User: A lone tryptophan sits among the helices of the binding site on DA05R1, a designed protein. What are the sequences of this target and its nanobody binder?

Advisor: The target is ADENIAKFEKAYKKAEELNQGELMGRALYNIGLEKNKMGKAREAAEYFFRAAIVFYKEHDTDGLRRAAKSLKEAITAIPEEEGRKEAKEMAKKAEEWLQAEQNN

The starting nanobody is QVQLQESGGGLVQPGGSLRLSCAASGRSISNEPVSWFRQAPGKEREFVATAFPGSSSGFYADSVQGRFTVSRDNAKNTVYLQMNSLKPEDTAVYYCAIFGYDSSGNFRVYWGQGTQVTVSS

Numbering runs sequentially along each chain, without an antibody scheme. All structures and binding effects here are computed, not measured, and may be mistaken.

User: Every swap is in the binder. Pro53 in CDR2 rests on that tryptophan, the target's Trp97. What does Pro53Arg do?

Advisor: Predicted affinity is far lower, and no reliable binding mode emerges. A long, charged side chain probably cannot replace proline's compact fit and its stiffening of the loop.

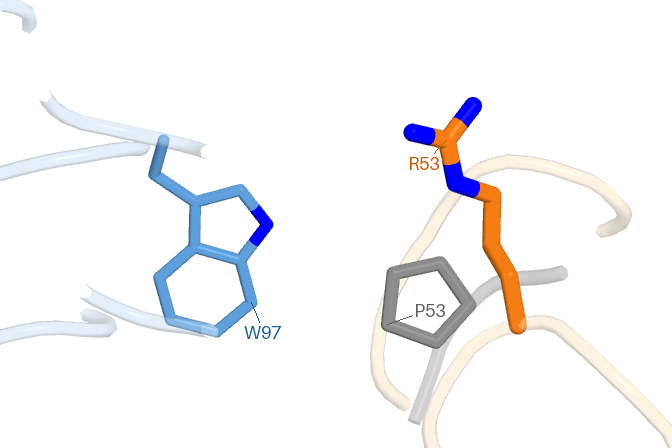
Pro53Arg overlaid on the earlier pose beside Trp97, with the old side chain gray, the new one orange and target residues blue. Each close-up shows one of several predicted models, with close polar atoms joined by dashes; only those that persist from model to model count as bonds in the text.

User: And Glu32Ile + Ser57Thr + Phe99Pro? Glu32 in CDR1 forms a salt bridge with target Lys57, Ser57 in CDR2 grazes target Glu89, and Phe99 in CDR3 lies against target Met24, Ile53, Val54 and Lys57.

Advisor: The combination is expected to hurt badly and leaves the pose uncertain. Losing the charge pair or the aromatic ring could be responsible, but the swaps cannot be separated.

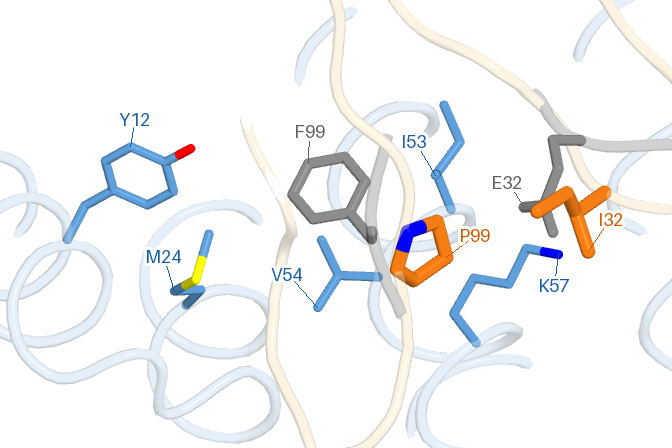
Phe99Pro and Glu32Ile near target Met24, Ile53, Val54 and Lys57.

User: Tyr101 in CDR3 leans on target Glu58 and hydrogen-bonds to its side chain and backbone. How does Tyr101Met fare?

Advisor: This mutant has much lower predicted affinity and no dependable pose. Methionine's side chain cannot donate a hydrogen bond, which likely matters beside a glutamate.

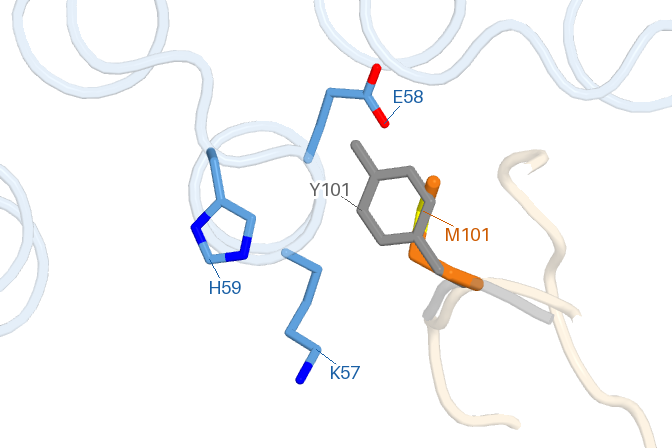
Tyr101Met overlaid on the earlier pose by target Lys57 and Glu58.

User: Phe107, also in CDR3, contacts target Gly21, Met24, Val54, Lys57 and Glu58. What about Phe107Tyr?

Advisor: It is expected to hurt severely, with no convincing placement of the binder. The added hydroxyl may be hard to fit into this partly nonpolar patch.

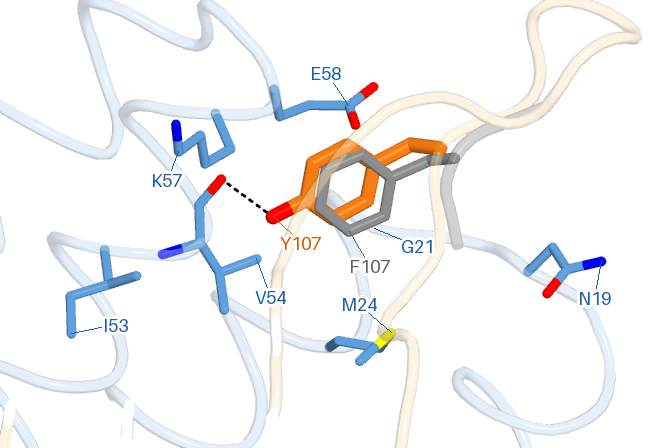
Phe107Tyr among target Gly21, Met24, Val54, Lys57 and Glu58.

User: Take Phe52Tyr + Phe59Ile + Asn106Asp. In CDR2, Phe52 touches target Phe49, Glu89, Met90 and Lys93, and Phe59 touches target Arg42, Glu46 and Met90. Asn106 in CDR3 brushes target Asn19.

Advisor: Predicted affinity is far lower, and the complex is poorly defined. Altering both rings around target Met90 may spoil the packing, though no single swap can be blamed.

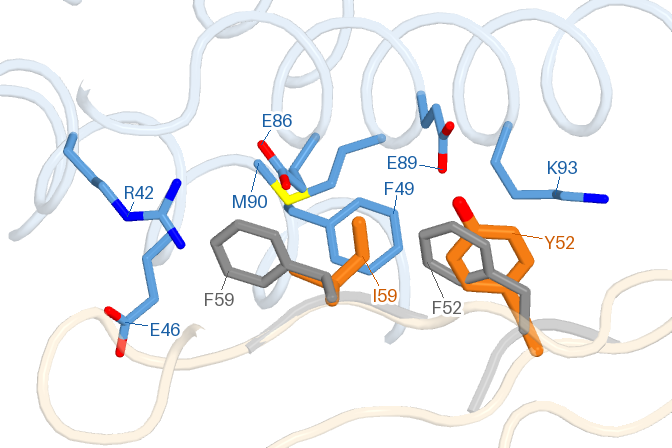
Phe59Ile and Phe52Tyr overlaid on the earlier pose near target Arg42, Phe49 and Met90.

User: What if Phe107, between target Met24 and Val54, grows through Phe107Trp?

Advisor: That is expected to hurt greatly, and no clear pose results. The double ring is plausibly too bulky for the space.

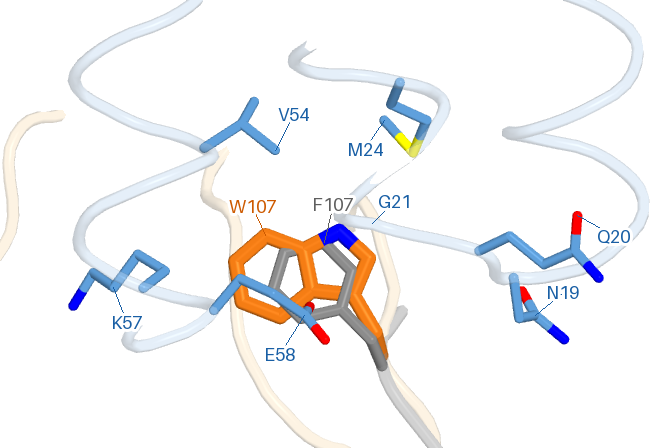
Phe107Trp beside target Gly21, Met24 and Val54.

User: Back at the tyrosine bonded to target Glu58, what does Tyr101Arg do?

Advisor: Predicted affinity is higher, and this becomes the working design. Arg101 forms a salt bridge with target Glu58 and hydrogen-bonds to the backbone of target Lys57 and Glu58. A positively charged donor seems to suit this spot, even though binder Thr50 loses touch with target Ile53, and binder Val109 with target Glu16.

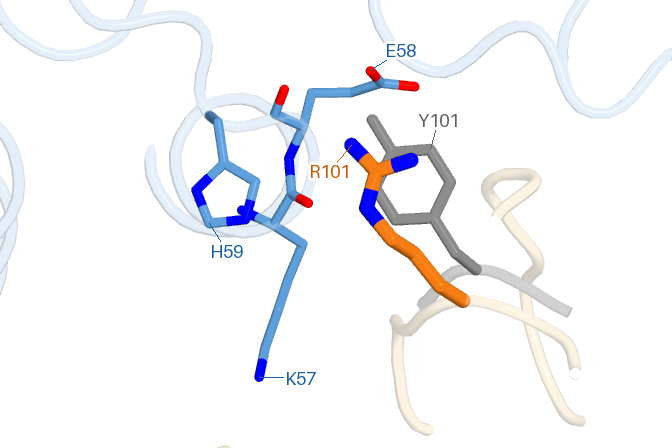
Tyr101Arg next to target Lys57 and Glu58.

User: Phe99 now rests on target Ile53, Val54 and Lys57. How about Phe99Tyr?

Advisor: Predicted affinity is about the same, so Phe99 stays. Tyrosine covers the same residues, suggesting that the ring does the work. Binder Arg101 loses its hydrogen bond to the backbone of target Lys57.

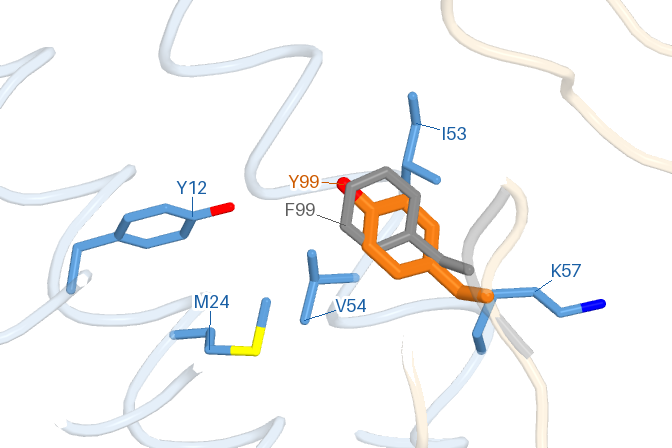
Phe99Tyr against target Ile53, Val54 and Lys57.

User: And Phe107Leu, where the ring still reaches from target Gly21 and Met24 to Glu58?

Advisor: Here it is expected to hurt heavily, leaving no trustworthy pose. With these neighbors in the loop, leucine may fill the patch too poorly.

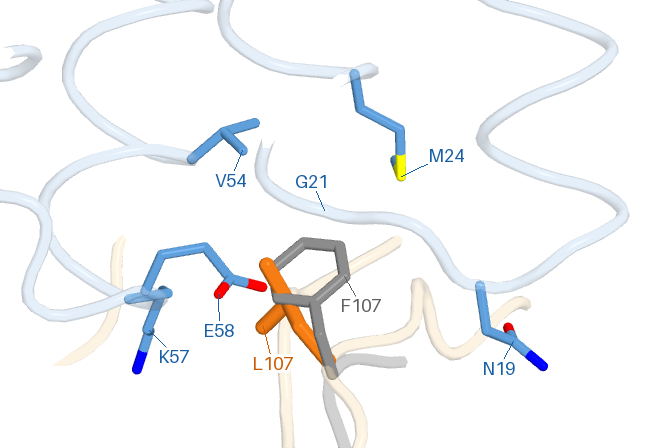
Phe107Leu near target Gly21, Met24, Val54 and Glu58.

User: Phe59 sits against target Arg42, Glu46, Glu86 and Met90. What happens with Phe59Leu?

Advisor: The mutant's predicted affinity is far lower, and its placement is unresolved. A flat ring probably covers those long side chains better than a branched group does.

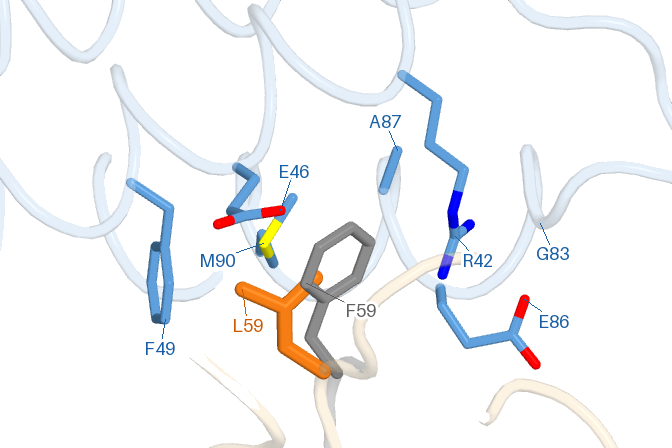
Phe59Leu overlaid on the earlier pose among target Arg42, Glu46, Glu86 and Met90.

User: Binder Ser57 only skims target Glu89. What does Ser57His bring?

Advisor: It is expected to hurt. Histidine presses against target Glu89 without a hydrogen bond, so it may add bulk with no polar reward.

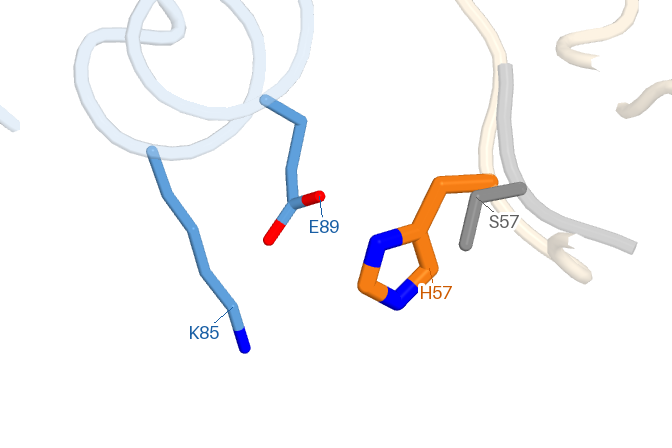
Ser57His beside target Lys85 and Glu89.

User: Arg101 holds target Glu58 and the nearby backbone. How does Arg101Pro compare?

Advisor: Predicted affinity is drastically lower, with no settled pose. Proline offers neither charge nor a donor, and may also distort CDR3.

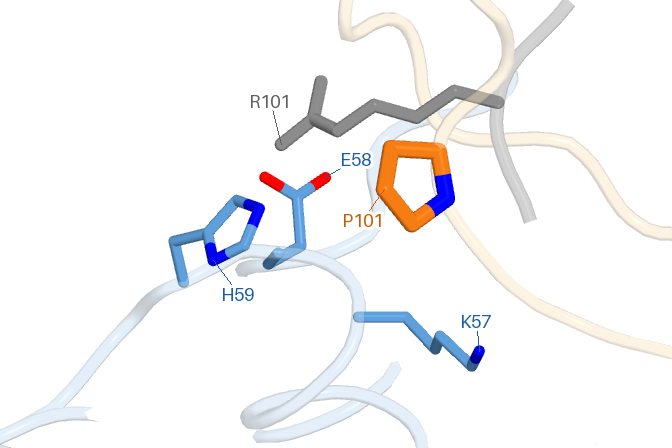
Arg101Pro overlaid on the earlier pose by target Lys57 and Glu58.

User: And Arg101Phe, at that same contact with target Glu58?

Advisor: It too is expected to hurt badly, and the binding mode is unclear. Phenylalanine is the original tyrosine without its hydroxyl, so hydrogen bonding looks more important here than a ring.

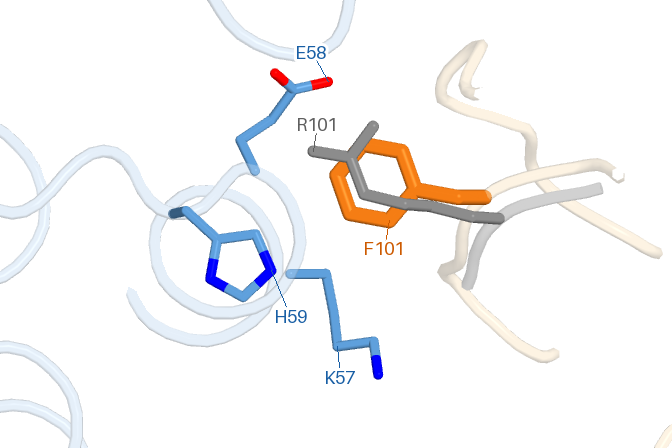
Arg101Phe near target Lys57 and Glu58.

User: What about Phe99Arg, replacing the ring on target Ile53, Val54 and Lys57?

Advisor: Much lower affinity is predicted. The binder shifts to a different pose, where Arg99 forms salt bridges with target Glu46 and Glu86 but lies against the like-charged target Arg42. The original, largely nonpolar patch presumably accepts a charge poorly.

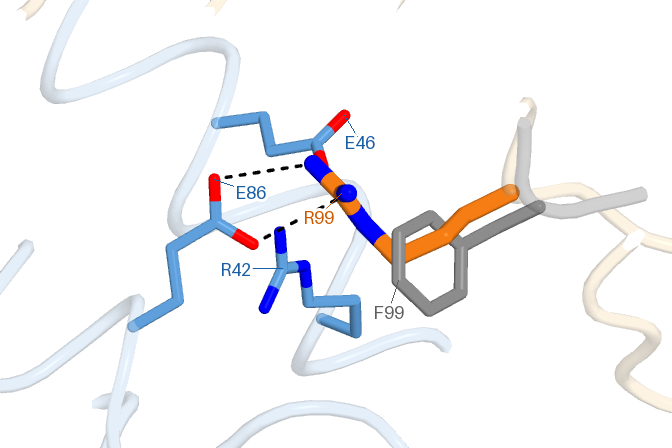
Phe99Arg near target Arg42, Glu46 and Glu86, with the old binder overlaid on the new pose.

User: Consider Phe52Asn + Arg108His + Val109Trp. Phe52 contacts target Phe49, Glu89 and Met90. In CDR3, Arg108 grazes target Asn19 and Val109 touches target Met24.

Advisor: Together they are expected to hurt a great deal, and no credible pose appears. Lost nonpolar packing at binder position 52 or crowding at 109 could explain it, but neither is isolated.

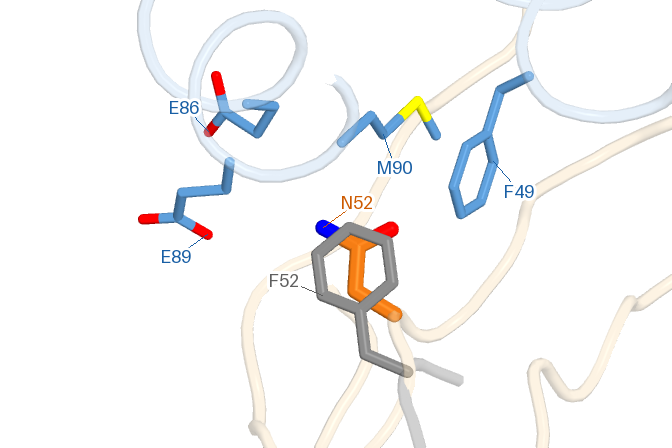
Phe52Asn beside target Phe49, Glu89 and Met90.

User: How does Phe52Met fare on that patch of target Phe49, Glu89 and Met90?

Advisor: It is expected to help, and joins Arg101 in the working design. Met52 nestles against target Phe49, Met90 and Lys93, perhaps because a flexible nonpolar chain adapts better than a ring. Binder Ser57 gains a hydrogen bond to target Glu89, and Phe59 reaches target Ala45.

There are costs. Binder Pro53 leaves target Trp97, Arg101 loses its backbone bond to target Lys57, and binder Asp62 gives up its salt bridge with target Arg42 and nears the like-charged Glu82.

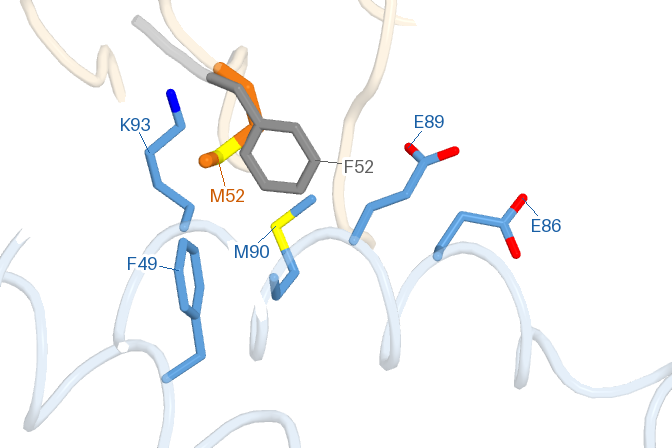
Phe52Met among target Phe49, Met90 and Lys93.

User: With binder Ser57 now hydrogen-bonded to target Glu89, what does Ser57Lys do?

Advisor: Predicted affinity is lower, so serine stays. Lysine touches the glutamate but makes no salt bridge, and the hydrogen bond disappears. As with histidine, a larger side chain seems to fit less well.

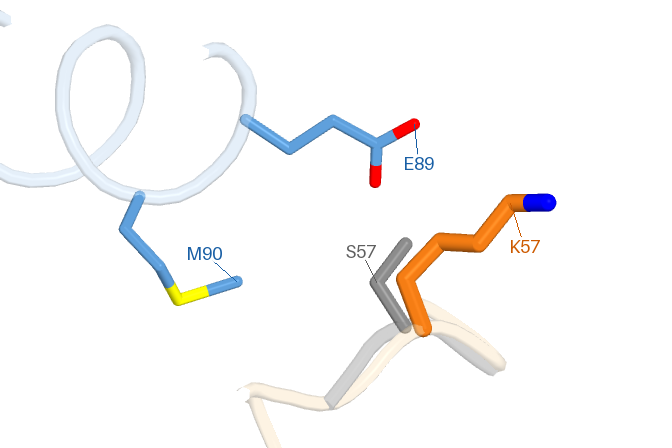
Ser57Lys near target Glu89 and Met90.

User: And Gly100Ala + Phe107Leu + Val109Thr, all in CDR3? Gly100 hardly meets target Lys57, Phe107 covers target Gly21, Met24, Val54, Lys57 and Glu58, and Val109 rests on target Glu16 and Met24.

Advisor: This mutant has higher predicted affinity and becomes the working design. Ala100 makes no lasting target contact, Leu107 keeps target Val54, Lys57 and Glu58, and Thr109 hydrogen-bonds to target Tyr12 and Glu16. Binder Pro33 picks up target Phe49 and binder Phe37 takes over target Arg50 from Phe47, while binder Glu44 loses its salt bridge with target Lys13.

Threonine's new bonds may offset the smaller leucine, which was expected to hurt alone in an earlier design, but no swap can be credited individually.

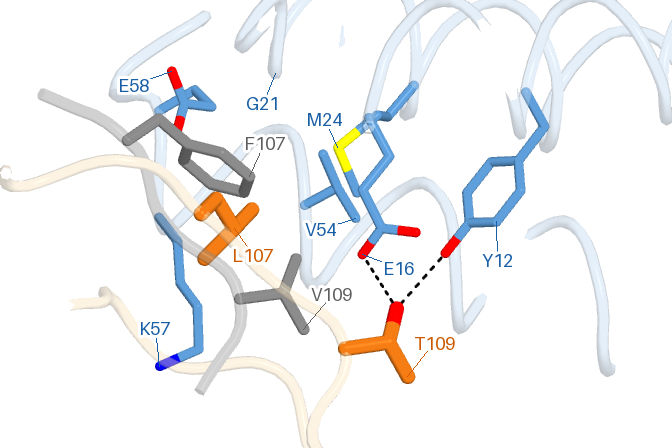
Phe107Leu and Val109Thr near target Tyr12, Glu16, Val54, Lys57 and Glu58.

User: Which design is best overall?

Advisor: The one carrying Phe52Met + Gly100Ala + Tyr101Arg + Phe107Leu + Val109Thr. Its predicted affinity is far higher than at the start, and its interface is modelled with confidence.

Its sequence is QVQLQESGGGLVQPGGSLRLSCAASGRSISNEPVSWFRQAPGKEREFVATAMPGSSSGFYADSVQGRFTVSRDNAKNTVYLQMNSLKPEDTAVYYCAIFARDSSGNLRTYWGQGTQVTVSS

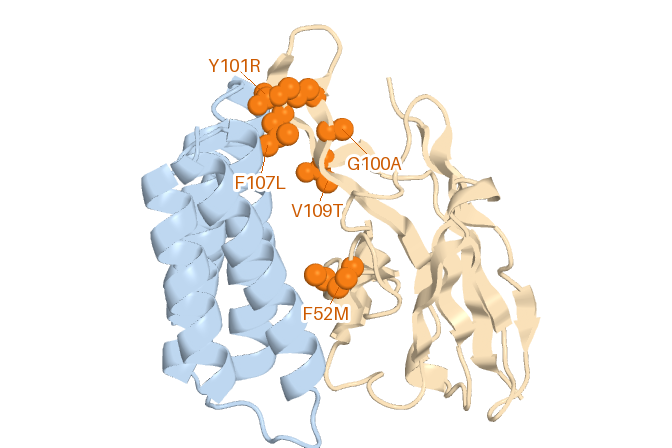
The final complex, with the target pale blue, the binder pale orange and the changed side chains as orange spheres.

User: So what does this target want from a binder?

Advisor: The predictions favor nonpolar packing bordered by well-placed polar partners. On the binder, that means an aromatic ring at 99 over target Ile53 and Val54, phenylalanine at 59 by target Arg42 and Met90, and methionine at 52 against target Phe49. Position 101 needs a hydrogen-bond donor for target Glu58, preferably arginine. Position 107 suits phenylalanine, or leucine when accompanied by Ala100 and by Thr109, which bonds to target Tyr12 and Glu16.

They also favor keeping binder Pro53 and a small Ser57, and they weigh against arginine at 53 or 99, nonpolar side chains at 101, leucine at 59, and anything larger than phenylalanine at 107.